The starting design is an antibody Fv modelled against a DUF4157 domain-containing protein from an Acidobacteriota bacterium.

Target: MLPQTEFAIRVAGARVRHGFPWWLRPFLFPGVIALTLGRVIYIAPDAADIDRHIRHELVHVRQMSRLGLLRFLWRYMREYLGNRRRGLDSATAYRRISLEEEAFAAEADESV

Starting design: VH: EVQLQQSGAELVKPGASVKLSCTASGFTTTYSFIHWVKQRPEQGLEWIGRILPGLGSTRYDPKFQGKATITADTSSNSAYLQVSSLTSEDTAVYYCARGEYYDDTLAYWGQGTSVTVSS VL: DIQMTQTTSSLSASLGDRVTISCRASQDIFDDLNWYQQKPDGTVKLLIYYANNLQSGVPSRFSGSGSGTDYSLTISNLEQEDVATYFCQQDDDEPWTFGGGTKLEIK

This is the structural model for those sequences.
Amino acid sequence: MLPQTEFAIRVAGARVRHGFPWWLRPFLFPGVIALTLGRVIYIAPDAADIDRHIRHELVHVRQMSRLGLLRFLWRYMREYLGNRRRGLDSATAYRRISLEEEAFAAEADESV
Amino acid sequence: EVQLQQSGAELVKPGASVKLSCTASGFTTTYSFIHWVKQRPEQGLEWIGRILPGLGSTRYDPKFQGKATITADTSSNSAYLQVSSLTSEDTAVYYCARGEYYDDTLAYWGQGTSVTVSS
Amino acid sequence: DIQMTQTTSSLSASLGDRVTISCRASQDIFDDLNWYQQKPDGTVKLLIYYANNLQSGVPSRFSGSGSGTDYSLTISNLEQEDVATYFCQQDDDEPWTFGGGTKLEIK
């Protein structure tokens, strides 16, 4: 893990855990690499490119901090379902969620 | 400190196009939605649309589709609004504003750019 | 489109008064309601987000309330600097829409 990533985790007040707890597993889609719940970032134990995934999930930490968990989930699902109703396939519907767009933008900027 | 600096007032002819700029300081636009809002004289505010400059991803109010085009340049930390086929109804003050991480609460506003369309 | 209605277009009050500005949405917006202040010089500032959260740097005399379709902005202990137009805005469903504004003046 790069030093700038460790610093960003600390500034965000986040925690990183490797592996998903047993109680979380029924709620996971197949192939999920990373997930944020509040200030906790879960990373799949065999994930490559951890710094990129953590950059993505730190955006969700900040979003949840501002919105609260319930409002975050409501906006997330509302946008996803709206995208599906507009005819987007599941992958595109996911990537066009505004909360995910912000996270993907941060993921792409390796300078942070 | 977070600031959005907009380009100067425009006097333009009907039928022409205008391109307004919004330059950010104190934050990078790469990760922030930049919104554009229109205000005609003695009227309320209308959301035009937004861009996420790092991805180039845009969304518009349907009534501005084809009328307004939002672009950005991350290297100059700027966003742009182009308004085409100008009419008297396009005479307005145009604001850019920054949202937080998916938070359409427009916490930081530019000073506004006055556009006057005169025949 | 969600219509946002501020039925009072202008309002006069005295210094020190308690003023309430109303905003109604055409459908439930689930507290996705923001309040903005536009000063006479055109400067725009966020006051309240998510119906009742005070934005950083905004005086505590501002407060927001409401739910469902009916929302209010309250200014207690009105001051001269509060002369402005106040807009509500929903960010529940695109396009984001604003109320028509309520212009506040001091008697």

Residues are numbered sequentially along each chain, not by an antibody scheme; binder residues carry a VH or VL label. All structures and effects on binding described here are computed, and none has been checked by experiment.

The Fv sits on a mostly helical surface with contrasting patches. VH CDR-H1 and CDR-H2 cover the target's Glu101, Glu102 and Ala105. CDR-H3 reaches its Val59 and Arg66, while VL meets its Trp74 and the basic cluster of Arg71, Arg75 and Arg78.

## VL Phe30Tyr/Asp31Asn

In CDR-L1, VL Phe30 rests against the target's Trp74, and VL Asp31 grazes its Arg71. What this pair of substitutions does, in the prediction, is leave binding about as it was. VL Tyr30 only brushes the target's Arg78, and VL Asn31 finds no stable partner. The original contacts seem dispensable here, and the starting sequence remains the working design.

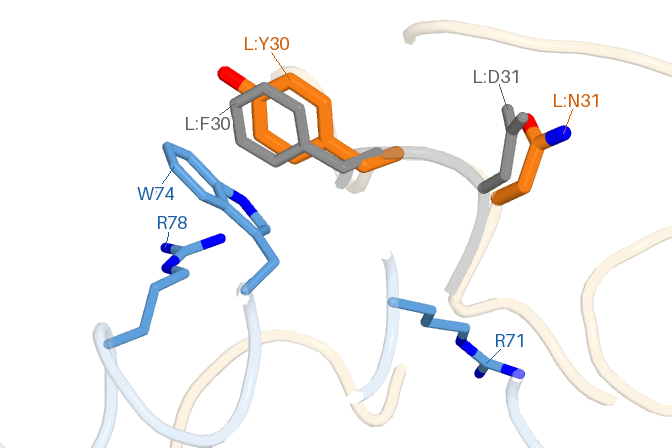
VL Phe30Tyr/Asp31Asn beside the target's Arg71, Trp74 and Arg78, with old side chains gray, new ones orange and target residues blue. The close-ups each come from a single predicted structure, whose polar contacts are dashed; the text goes by what most predictions agree on, which may be fewer bonds.

## VH Arg50Met/Tyr101Phe

VH Arg50, in CDR-H2, hydrogen-bonds to the target's Ser98 and forms a salt bridge with its Glu101. VH Tyr101, in CDR-H3, lies against its Val59. If these substitutions go ahead, the working design is expected to remain the better binder. The mutant cannot be placed reliably. Methionine supplies neither arginine's charge nor its hydrogen-bond donors, a plausible cost, although the lost tyrosine hydroxyl could also matter.

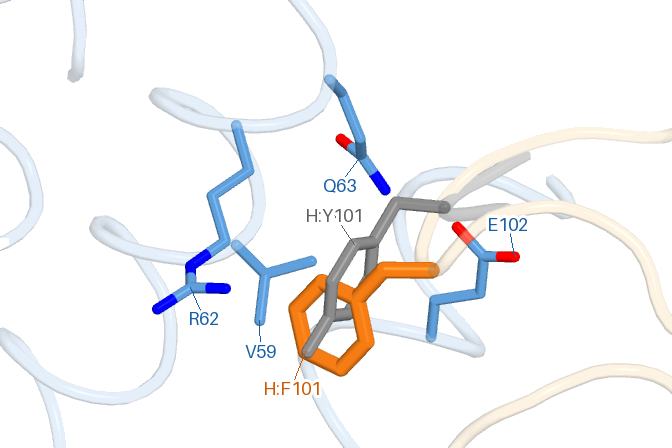
VH Tyr101Phe with the target's Val59, Arg62, Gln63 and Glu102.

## VH Leu52Arg/Leu55Tyr

Both CDR-H2 leucines touch the target's Glu101 and Ala105, and VH Leu55 also reaches its Phe104. For this mutant, predicted binding is much lower. No dependable pose emerges. Leucine suits a close fit against a helix face, and the larger, more polar replacements may not fit, even with a glutamate nearby to attract the arginine.

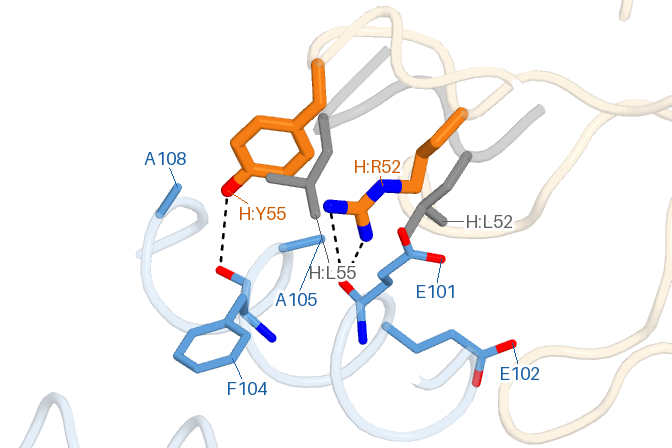
VH Leu52Arg/Leu55Tyr with the target's Glu101, Glu102, Phe104, Ala105 and Ala108.

## VH Glu100Met/Asp103Trp

These two CDR-H3 acids lean on the target's Arg66, with VH Asp103 forming a salt bridge. Both become hydrophobic, and what follows for modelled binding is no net effect. VH Met100 has no lasting contact, while VH Trp103 settles against the target's Leu67 and Arg71. New packing may offset the lost charge pairing. The working design stays unchanged.

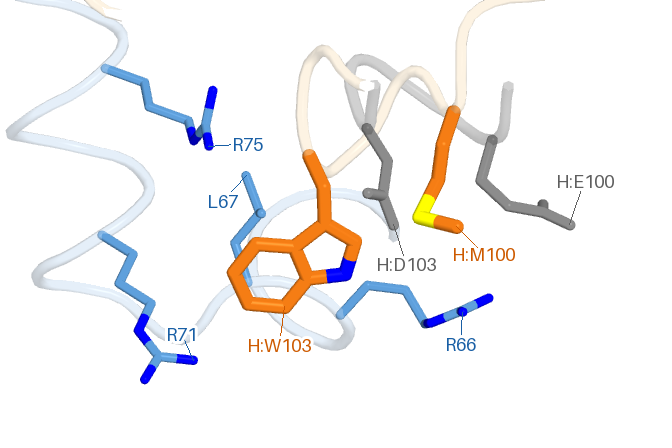
VH Glu100Met/Asp103Trp with the target's Arg66, Leu67, Arg71 and Arg75.

## VH Leu55Trp

This substitution changes only VH Leu55, which nestles against the target's Glu101, Phe104 and Ala105. The change is predicted to hurt binding, and the mutant's position on the target is uncertain. Tryptophan is still hydrophobic, so size or shape is the likelier problem, consistent with the earlier mutant carrying tyrosine here.

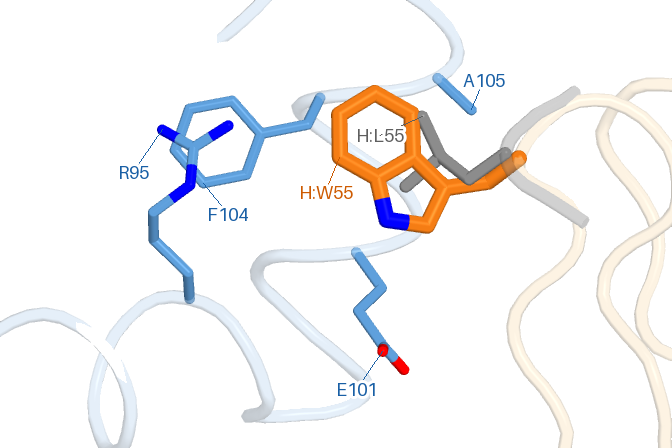
VH Leu55Trp with the target's Arg95, Glu101, Phe104 and Ala105.

## VH Arg50Pro/Ser57Tyr

In CDR-H2, VH Ser57 hydrogen-bonds to the target's Glu101, the salt-bridge partner of VH Arg50. The computed affinity of this mutant, set against the working design, comes out far behind. There is no trustworthy pose to inspect. Both original polar links to that glutamate are removed, and proline may also distort the backbone.

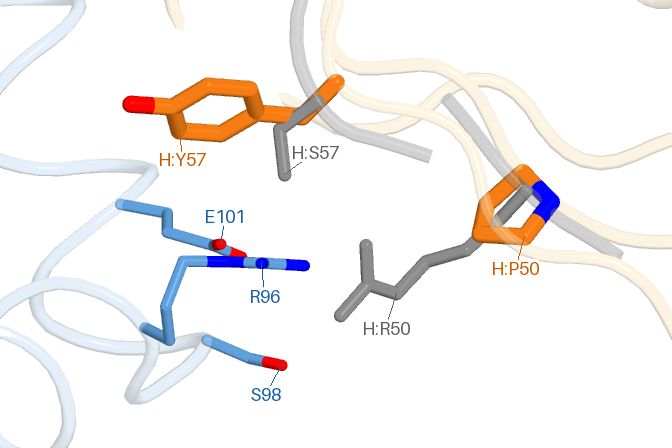
VH Arg50Pro/Ser57Tyr with the target's Arg96, Ser98 and Glu101.

## VH Arg50Tyr/Tyr101Trp

Aromatic rings replace VH Arg50, partner to the target's Ser98 and Glu101, and VH Tyr101, which touches its Val59. What this does is sharply reduce predicted binding. Again the complex is poorly defined. Every replacement of VH Arg50 so far accompanies a decline, suggesting that arginine matters, but each comes with a second substitution that could share the blame.

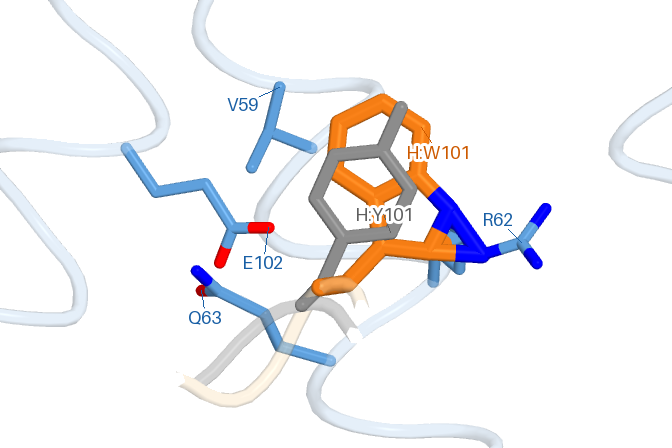
VH Tyr101Trp with the target's Val59, Arg62, Gln63 and Glu102.

## VH Tyr102Arg/VL Asp32Asn

VH Tyr102, in CDR-H3, makes a backbone hydrogen bond with the target's Glu102. VL Asp32, in CDR-L1, pairs with its Arg75. With these substitutions made, the working design should still be the stronger binder, according to the prediction. The mutant has no convincing pose. It removes a negative charge and adds a positive one near target arginines, and either could be unfavorable.

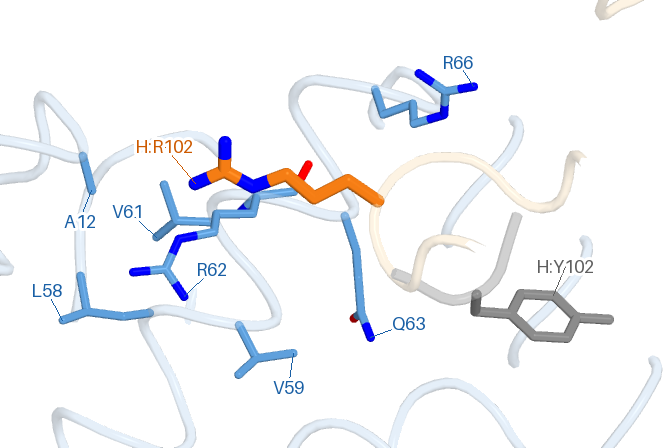
VH Tyr102Arg, laid onto the earlier design's pose, with target residues including Val59, Arg62, Gln63 and Arg66.

## VH Thr30Asn/VL Asp92Phe

VH Thr30, in CDR-H1, skims the target's Ala105 and Asp109. VL Asp92, in CDR-L3, forms a salt bridge with its Arg78. For this mutant, predicted binding is higher, and it becomes the working design.

VH Asn30 makes no steady contact. VL Phe92 lies against the target's Trp74 and Arg78 and makes a backbone hydrogen bond with the latter. That closer fit may explain the gain, though neither substitution is tested alone. The salt bridge from VH Arg50 to the target's Glu101 disappears, so it seems not to be essential.

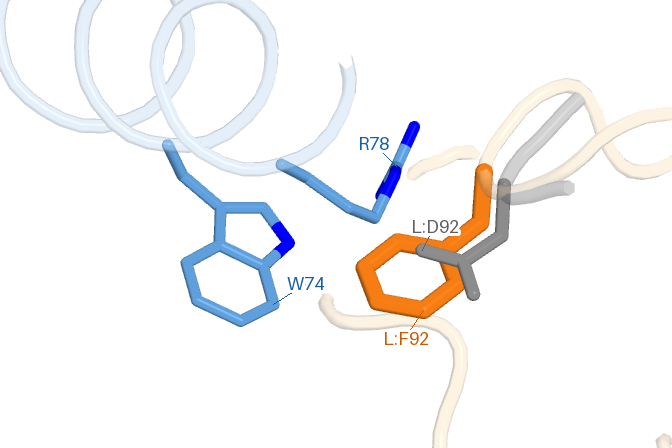
VL Asp92Phe with the target's Trp74 and Arg78.

## VH Tyr101Asp

In the current working design, VH Tyr101 rests on the target's Arg62. The ring gives way to a small acid, and what follows is a predicted enhancement of binding. The substitution is carried forward.

VH Asp101 only grazes the target's Arg66. Elsewhere, VH Arg50 regains its salt bridge, while VH Thr105 and VL Tyr49 lose touch with that target arginine. These contacts do not clearly explain the gain, but a negative charge plausibly suits this basic neighborhood better than a ring.

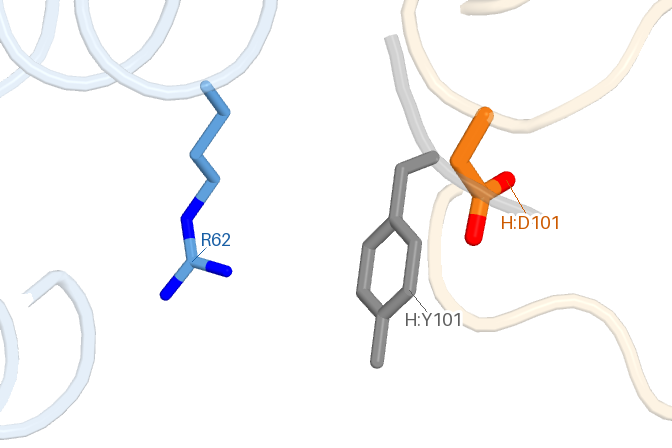
VH Tyr101Asp with the target's Arg62.

## VH Ser32Arg/Ser57Tyr/Gly99Asp

VH Ser32, in CDR-H1, brushes the target's Glu102, VH Ser57 hydrogen-bonds to its Glu101, and VH Gly99, in CDR-H3, has no regular contact. The triple change hurts modelled binding.

VH Arg32 finds no steady partner, and VH Tyr57 packs against the target's Arg96 and Glu101. Both VH Asp99 and the existing VH Asp104 sit near its Glu102. Repulsion among these acids may contribute, as may the loss of the serine's hydrogen bond.

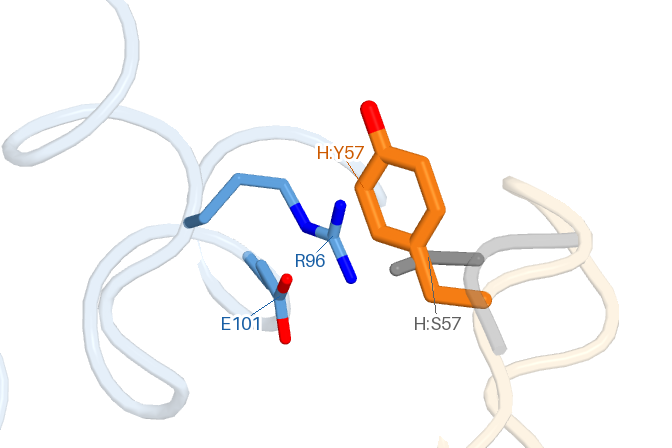
VH Ser57Tyr with the target's Arg96 and Glu101.

## VL Asp32Lys

VL Asp32 now forms salt bridges with the target's Arg71 and Arg78 and a hydrogen bond with its Trp74. The lysine mutant's predicted affinity falls far behind that of the working design. VL Lys32 holds no stable contact, and VL Phe92 loses its packing on the tryptophan. Reversing the charge probably turns attraction into repulsion. The earlier asparagine mutant also fits a need for an acid here.

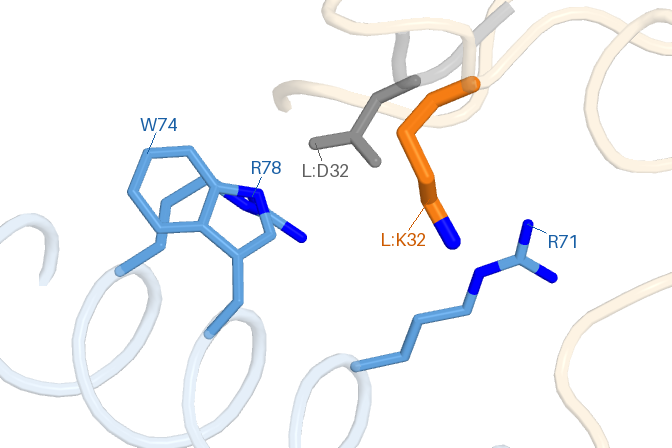
VL Asp32Lys with the target's Arg71, Trp74 and Arg78.

## VH Ser57Tyr

Here VH Ser57, with its hydrogen bond to the target's Glu101, is replaced on its own. What the substitution does is reduce computed binding. The ring again packs against the target's Arg96 and Glu101, but the hydrogen bond goes, and VH Leu55 no longer touches the glutamate. In this background the added packing apparently fails to cover those losses.

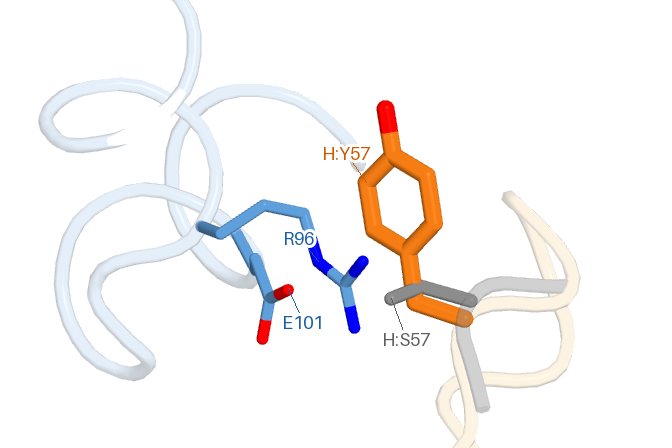
VH Ser57Tyr with the target's Arg96 and Glu101.

## VH Asp104Glu

VH Asp104, in CDR-H3, makes only glancing contact with the target's Arg75. If it is lengthened to glutamate, the working design is predicted to stay the better binder. VH Glu104 gains a salt bridge with that arginine but also approaches the target's Glu79 and Glu102. The repulsion probably outweighs the attraction, a reminder to inspect everything a charge can reach.

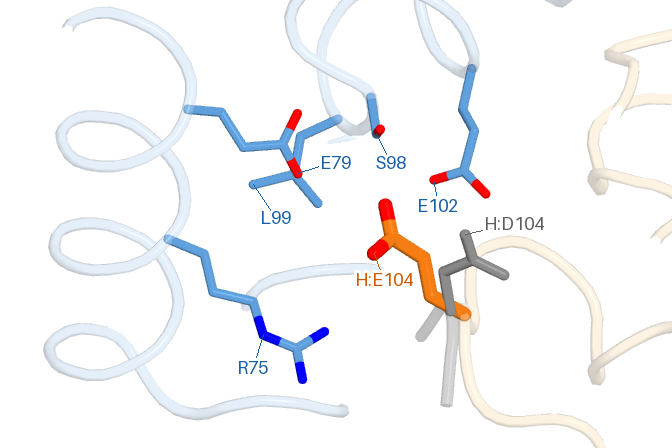
VH Asp104Glu with the target's Arg75, Glu79, Ser98, Leu99 and Glu102.

## VH Phe33His/Asp103Thr

VH Phe33, in CDR-H1, covers the target's Ser98, Glu101 and Glu102. VH Asp103 touches its Arg66 and Leu67 and forms salt bridges with its Arg66 and Arg75. For this pair, modelled binding is higher, and both substitutions enter the working design.

VH His33 keeps the serine contact and hydrogen-bonds to the target's Glu101, while VH Arg50 loses its bridge there. VH Thr103 rests on the target's Arg66, and VH Asp104 takes over the pairing with its Arg75. A polar ring may suit the acidic patch better, though the two effects cannot be separated.

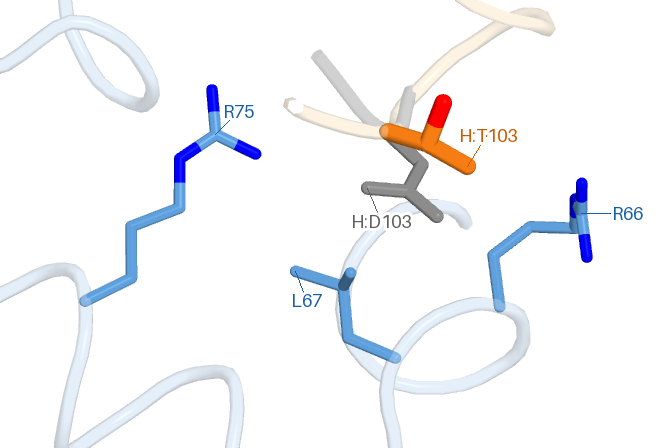
VH Asp103Thr with the target's Arg66, Leu67 and Arg75.

## VH Ser32Arg/Ser57Tyr/VL Phe92Glu

VH Ser32 lightly touches the target's Glu102, VH Ser57 hydrogen-bonds to its Glu101, and VL Phe92 lies against its Trp74 and Arg78. All three change, and the predicted result is stronger binding. This mutant becomes the working design.

VH Arg32 now forms a salt bridge with the target's Glu102, and VH Tyr57 packs against its Arg96 and Glu101. VL Glu92 keeps the packing and backbone hydrogen bond at the target's Arg78 and adds a salt bridge. The new charge pairs are plausible contributors. The tyrosine, unfavorable alone earlier, may be merely tolerated now that VH His33 also hydrogen-bonds to the target's Glu101.

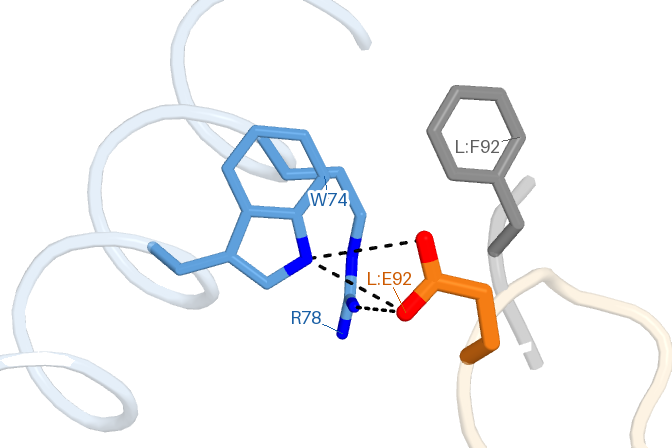
VL Phe92Glu with the target's Trp74 and Arg78.

## VL Tyr49Glu

VL Tyr49, a framework residue, lies against the target's Arg66. The change to glutamate is expected to hurt binding. VL Glu49 makes a salt bridge with that arginine, but across the interface VH Tyr31 and VH His33 lose some contacts. An exposed salt bridge may be worth less than the ring's packing, especially with VH acids already nearby.

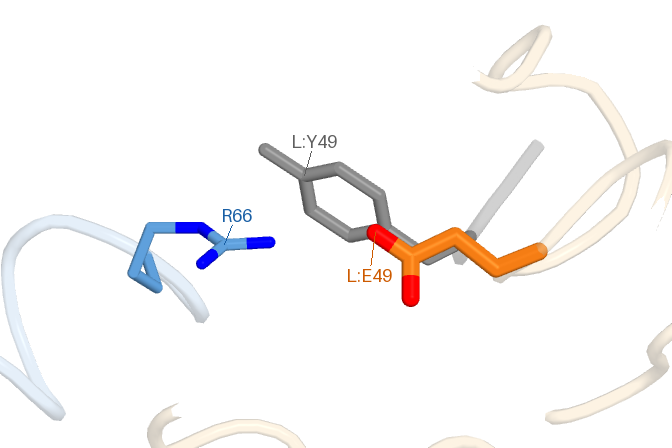
VL Tyr49Glu with the target's Arg66.

## What the predictions favor

The best design overall carries VH Thr30Asn/Ser32Arg/Phe33His/Ser57Tyr/Tyr101Asp/Asp103Thr and VL Asp92Glu. It is predicted to bind far better than the start, with a confidently modelled interface.

Final design: VH: EVQLQQSGAELVKPGASVKLSCTASGFTTNYRHIHWVKQRPEQGLEWIGRILPGLGYTRYDPKFQGKATITADTSSNSAYLQVSSLTSEDTAVYYCARGEDYTDTLAYWGQGTSVTVSS VL: DIQMTQTTSSLSASLGDRVTISCRASQDIFDDLNWYQQKPDGTVKLLIYYANNLQSGVPSRFSGSGSGTDYSLTISNLEQEDVATYFCQQDEDEPWTFGGGTKLEIK

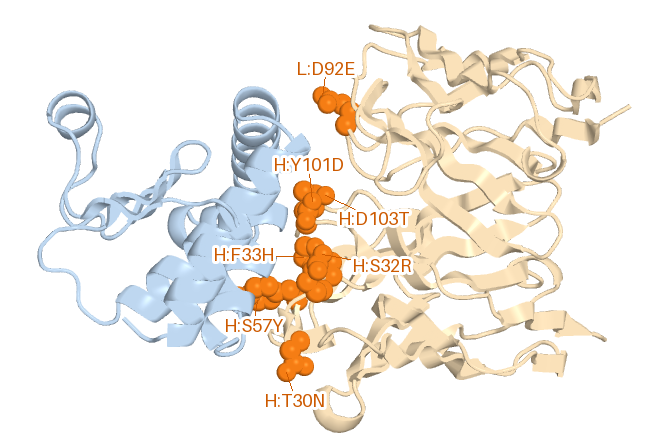
The whole final complex, with the target pale blue, the binder pale orange and side chains that differ from the start as orange spheres.

The predictions favor matching charge patch by patch. The target's Arg75 and Arg78 are met by acids at VL 32, 91 and 92, with the strongest evidence for VL Asp32; position 92 also accepts a ring. Around the target's Arg62 and Arg66, the favored combination is an acid at VH 101, packing from VH Tyr102 and VL Tyr49, and hydrogen bonds from VH Thr103 and Thr105.

The target's Glu101 and Glu102 suit positive or hydrogen-bonding partners: VH Arg32, His33 and Arg50, although none is tested alone. Its Ala105 region is covered by VH Tyr31 and the leucines at VH 52 and 55.

The predictions argue against bulky aromatics at VH 55, a positive charge at VL 32, and acids that reach toward the target's Glu79 or Glu102. Tyrosine at VH 57 appears acceptable only in some contexts, and an extra salt bridge is favored only when its surroundings suit it too.